The target was an HTH cro/C1-type domain-containing protein from Cyanobacteriota.

Target sequence: MGKAGQALKQVLEEYGISQYSLSVAMDVERNNVHRWVNEKRDPTAETVVEIVRALKKLNPEASKAFVQIYLGDEQ

Starting antibody Fv (heavy chain H: and light chain L:, each numbered sequentially): VH: QVQLQQSGAELARPGASVKLSCKASGYTSTVNLIQWLKQRPGQGLEWIGAILTDKGKAKFTQKFKDKATLTADKSSTTAYMQLSSLASEDSAVYYCARQDLLGNGSLYWGQGTTLTVSS VL: QAVVTQESALTTSPGETVTLTCRSSTGAVDDLYVVNWVQEKPDHLFTGLIGGDGSRMPGVPARFSGSLIGDKAALIITGAQTEDEAIYFCALGDGYYLVFGGGTKLTVL

All structures and binding changes were computed predictions, not measurements.

## Mutant 1: H:Q99Y and L:G95L

H:Q99 in CDR-H3 packed against and hydrogen-bonded to target Y20, which also bonded to the backbone of L:G95 in CDR-L3. After H:Q99Y and L:G95L, the binder was predicted to hold the target far more loosely than the template, here the starting design. No reliable pose emerged. Crowding around Y20 was possible, but neither mutation could be singled out.

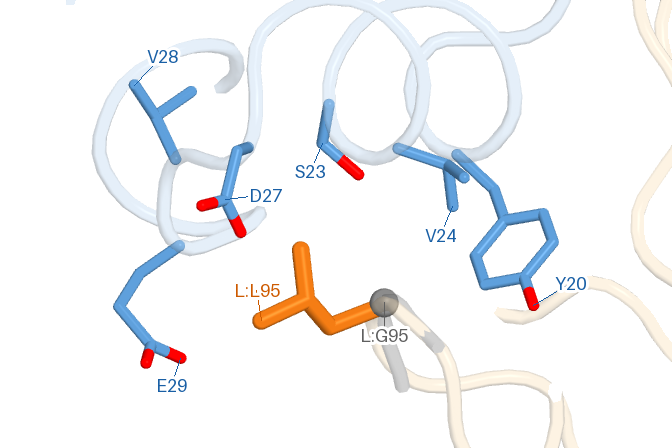
L:G95L near target Y20, V24 and D27, with the old side chain gray, the new one orange and target residues blue. In every panel, a dashed line is a polar contact in that particular model; the text goes by what most predictions agree on, which may be fewer bonds.

## Mutant 2: L:G95Y

L:G95Y alone placed an aromatic ring on the glycine whose backbone bonded to target Y20. The change seemed to hurt predicted binding. The complex could not be modelled with confidence, perhaps because the ring lacked room.

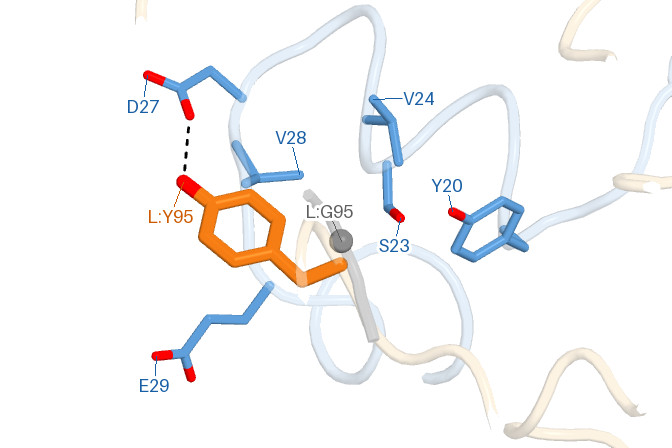
L:G95Y near target Y20, V24 and D27.

## Mutant 3: H:L33T and L:D94G

H:L33 in CDR-H1 rested against target V24, while L:D94 in CDR-L3 only grazed target Y20 and R30. With H:L33T and L:D94G, predicted recognition was much poorer. The pose was uncertain, so contacts offered no explanation, although reduced hydrophobic packing or a more flexible loop could have contributed.

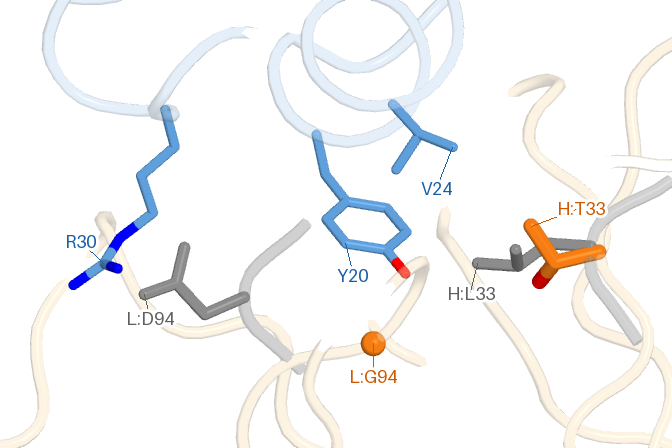
H:L33T and L:D94G, superimposed on the template's pose, with target Y20, V24 and R30.

## Mutant 4: L:Y96W

L:Y96W enlarged a CDR-L3 residue that had little contact with target V24 and D27. It was predicted to be roughly neutral, and the template was kept. The tryptophan packed against V24 and hydrogen-bonded to its backbone, while H:L101 lost its packing on target Y20. The gain and loss may have cancelled.

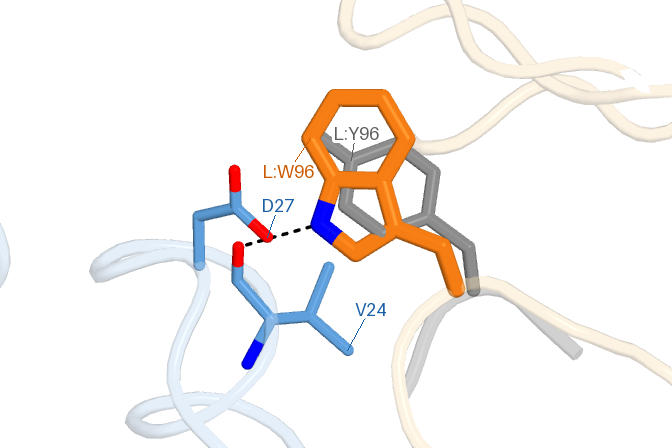
L:Y96W beside target V24 and D27.

## Mutant 5: L:G95M

L:G95M added a flexible side chain at the position whose backbone bonded to target Y20. The modelled binder then held the target more loosely than the template did. Methionine kept the bond and reached target D27, V28 and E29, so additional contacts did not ensure improvement. Together with the leucine and tyrosine results, this suggested a need for glycine's small size or backbone freedom.

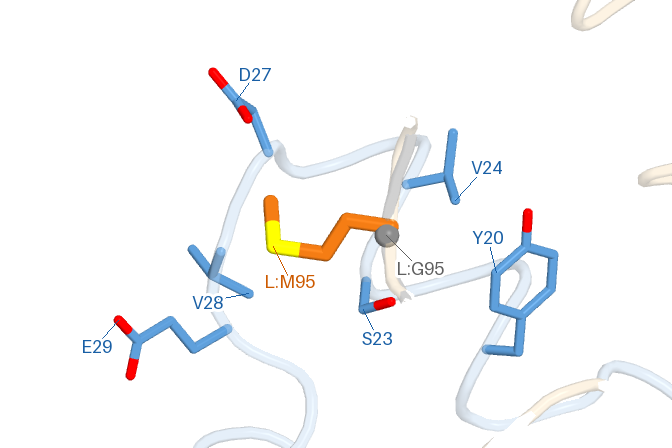
L:G95M with target Y20, D27, V28 and E29.

## Mutant 6: H:G103S and L:L32R

H:G103 in CDR-H3 skimmed target G16, S18 and S21, while L:L32 in CDR-L1 lay against target H34 and made a backbone hydrogen bond to R30. Combining H:G103S and L:L32R appeared to help predicted binding, and this mutant became the template.

The arginine gave up the R30 bond but retained H34, packed against target Q19 and hydrogen-bonded to N31. The serine made no stable target contact, but neighboring H:N104 gained bonds to the target backbone at G16 and S18, and H:L101 exchanged packing on target Y20 for A25. Arginine may have suited its polar surroundings, and serine may have repositioned CDR-H3, but their contributions were not separated.

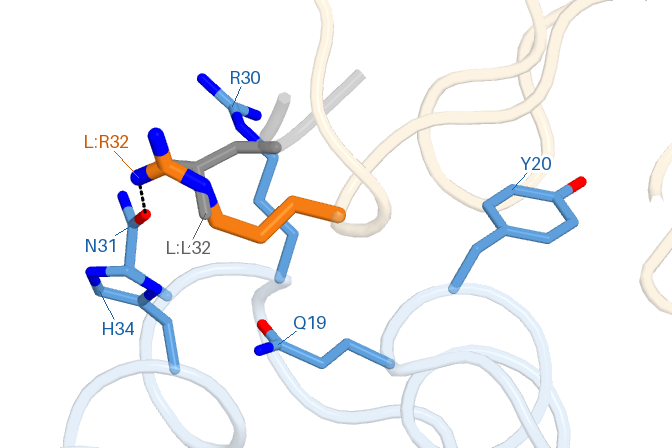
L:L32R among target Q19, R30, N31 and H34.

## Mutant 7: H:L101F and L:Y96I

H:L101 in CDR-H3 sat against the target helix at S21, V24 and A25, with its backbone bonded to S21. L:Y96 only brushed target D27. In the H:L101F and L:Y96I mutant, computed recognition was far poorer.

Phenylalanine kept the S21 bond and contacted target Y20, V24 and A25, isoleucine met D27, and L:D94 gained a bond to the target R30 backbone. However, H:Q99 stopped packing on Y20, and H:N104 lost its bonds to the target backbone. The ring may have displaced CDR-H3, though its effect was not isolated.

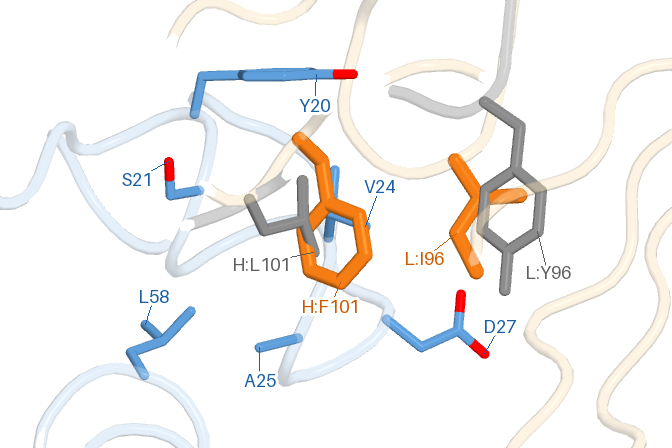
H:L101F and L:Y96I with target Y20, S21, V24, A25 and D27.

## Mutant 8: H:L101Y and H:N104H

H:L101Y replaced the same helix-facing leucine, and H:N104H replaced an asparagine that hydrogen-bonded to target G16, S18 and S21. The pair was predicted to give a much worse binder.

Tyrosine packed as phenylalanine had and bonded to target K57, and the H:S103 backbone gained a bond to S21. Histidine, however, scarcely reached G16. The contacts of H:V31 with target K57, H:L102 with target L58 and L:G95 with target Y20 were also lost, suggesting that the two larger residues together unsettled the interface.

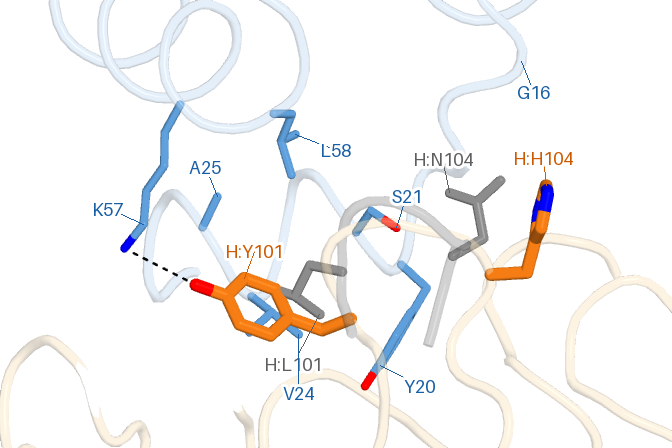
H:L101Y and H:N104H with target G16, Y20, S21, V24 and K57.

## Mutant 9: H:Q99V and H:L102Y

In CDR-H3, H:Q99 bonded to target Y20 and H:L102 leaned on target L58. After H:Q99V and H:L102Y, binding was expected to be looser than the template's. Valine touched Y20 without the hydrogen bond, while tyrosine kept L58 and bonded to the target K57 backbone. H:L101 lost target A25, and H:N104 lost its bonds to target G16 and S21. These losses probably outweighed the gain.

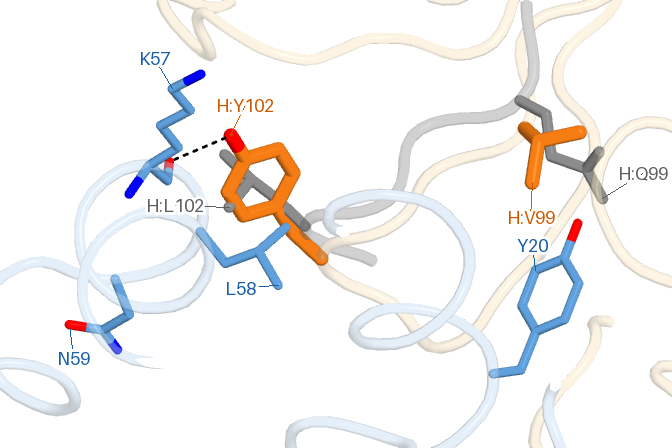
H:Q99V and H:L102Y with target Y20, K57 and L58.

## Mutant 10: H:K55N and L:D94G

H:K55 in CDR-H2 hardly contacted target A25, whereas L:D94 formed a salt bridge with target R30 in this template. H:K55N with L:D94G seemed to weaken predicted binding. Asparagine found no lasting partner, and glycine merely grazed target Y20. In CDR-H3, some contacts with target Y20, S21 and A25 also disappeared. The missing salt bridge was a plausible cause, but L:D94G was never tested alone.

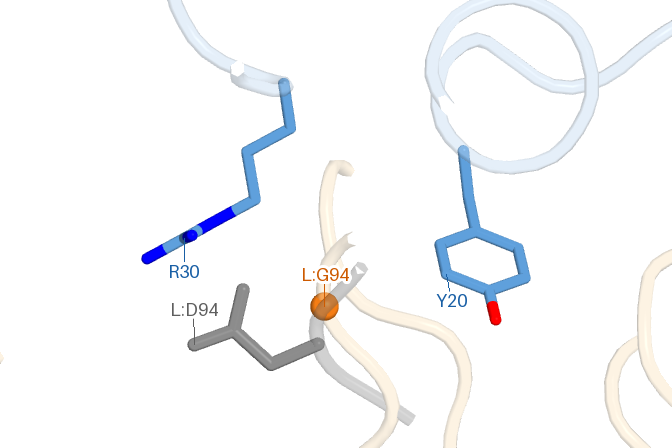
L:D94G near target Y20 and R30.

## Mutant 11: H:N104V

H:N104V removed the amide that bonded to target G16, S18 and S21. Modelled recognition was much poorer in this mutant. Valine made no consistent target contact, and H:L101 lost target A25, although L:Y96 gained packing on V24. The likely reason was that a nonpolar side chain could not replace the amide's hydrogen bonds.

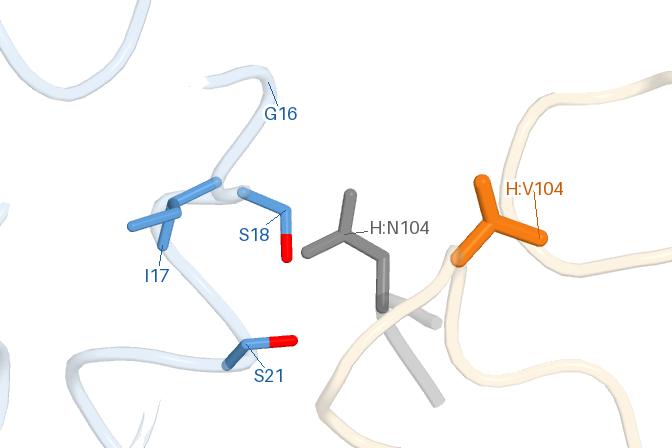
H:N104V beside target G16, S18 and S21.

## Mutant 12: H:L33Y

H:L33Y exchanged the leucine against target V24 for a larger aromatic residue. The prediction was a far worse binder, with no dependable pose. Given the earlier threonine-containing mutant, the site may have preferred a medium-sized hydrophobic residue.

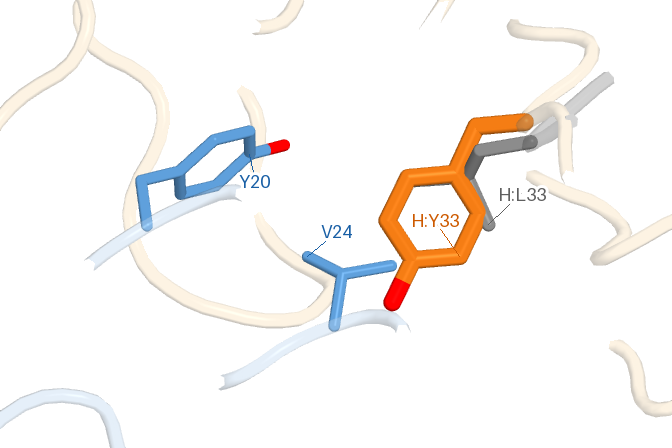
H:L33Y near target Y20 and V24.

## Mutant 13: H:V31M

H:V31 in CDR-H1 contacted target K57. After H:V31M, the binder was predicted to grip more tightly than the template, which it then replaced. Methionine retained K57 and also reached target A25 and L58. Its longer, flexible side chain probably covered a hydrophobic patch beyond valine's reach.

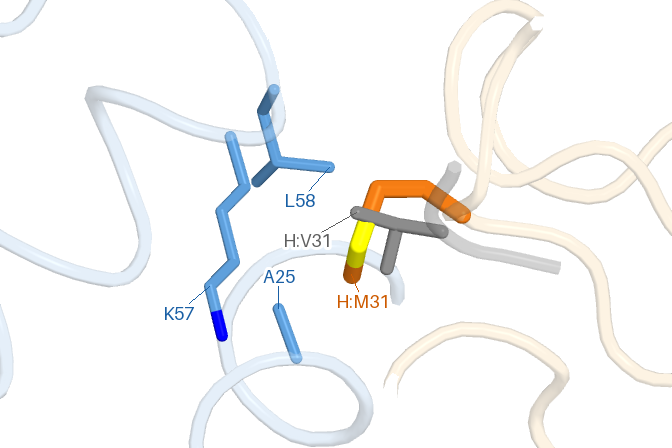
H:V31M with target A25, K57 and L58.

## Mutant 14: L:D31E and L:G93A

L:D31 in CDR-L1 packed against and bonded to target Q19 and shared a backbone-to-backbone bond with Y20, which L:G93 in CDR-L3 touched only lightly. L:D31E with L:G93A appeared to impair computed binding. Glutamate lost the aspartate's contacts and bonded to target H34 instead, while alanine packed against Y20. The longer acid may have overshot its site, or the added methyl may have crowded Y20.

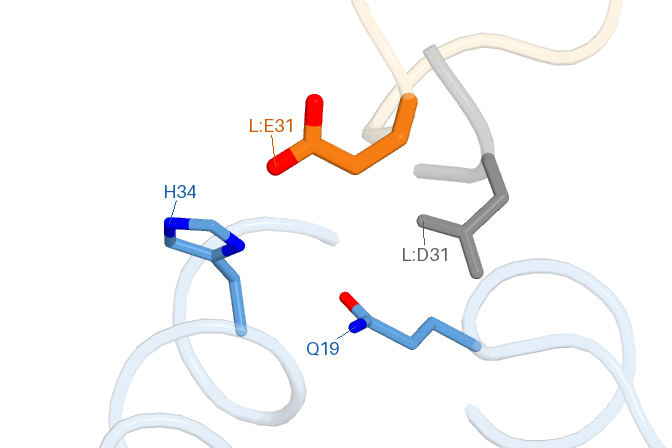
L:D31E with target Q19 and H34.

## Mutant 15: H:N104F

H:N104F put an aromatic ring in place of the asparagine bonded to target G16, S18 and S21. Predicted recognition was poorer than the template's. Phenylalanine only rested against G16, and L:D31 lost its backbone bond with target Y20. As with histidine and valine, loss of the asparagine's hydrogen bonds was the likely cost.

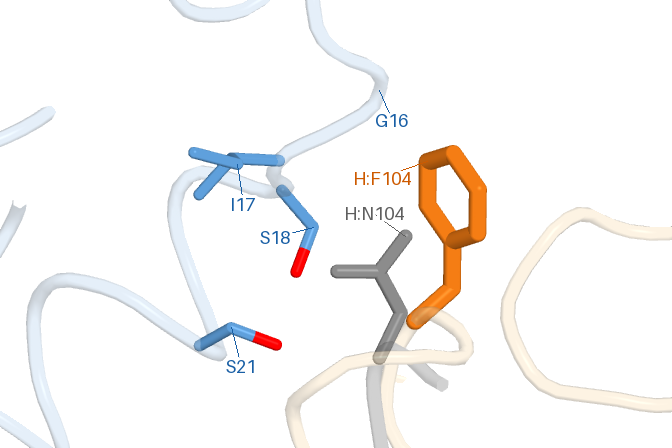
H:N104F beside target G16, S18 and S21.

## Final design and target preferences

The best design was mutant 13, carrying H:V31M, H:G103S and L:L32R. It was predicted to bind far better than the starting antibody, with a confidently modelled interface.

Final sequence: VH: QVQLQQSGAELARPGASVKLSCKASGYTSTMNLIQWLKQRPGQGLEWIGAILTDKGKAKFTQKFKDKATLTADKSSTTAYMQLSSLASEDSAVYYCARQDLLSNGSLYWGQGTTLTVSS VL: QAVVTQESALTTSPGETVTLTCRSSTGAVDDRYVVNWVQEKPDHLFTGLIGGDGSRMPGVPARFSGSLIGDKAALIITGAQTEDEAIYFCALGDGYYLVFGGGTKLTVL

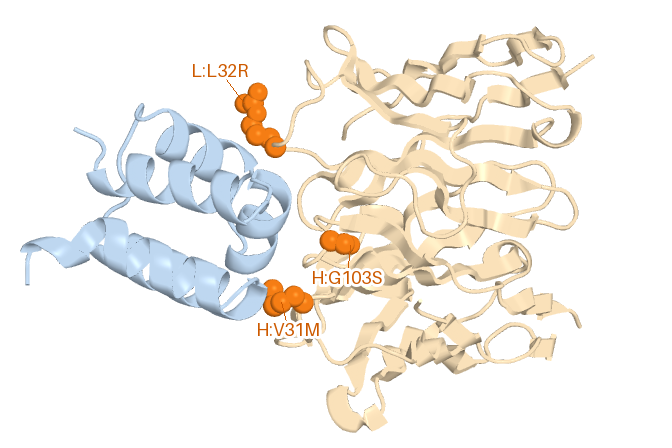
The final complex, with the target pale blue, the binder pale orange and side chains that differ from the start shown as orange spheres.

Along target V24, A25 and L58, the predictions favored nonaromatic hydrophobic side chains: methionine at H:31 and the original leucines at H:101 and H:102. Polar contacts carried much of the remainder, with H:N104 bonding to target G16, S18 and S21, and H:Q99, L:D31 and the L:G95 backbone engaging target Y20. Arginine at L:32, favored together with serine at H:103, reached target N31 and H34. Complementary charges paired H:D54 with target K57, H:K57 and H:K59 with target D27, and L:D94 with target R30.

The predictions disfavored a bulky residue at L:95, tyrosine in place of H:L33, and every tested replacement of H:N104. Aromatics at H:101 and changes to H:Q99, L:D31 or L:D94 also fared poorly, though they were tested only in pairs. New contacts generally did not pay when they came at the expense of the CDR-H3 hydrogen bonds.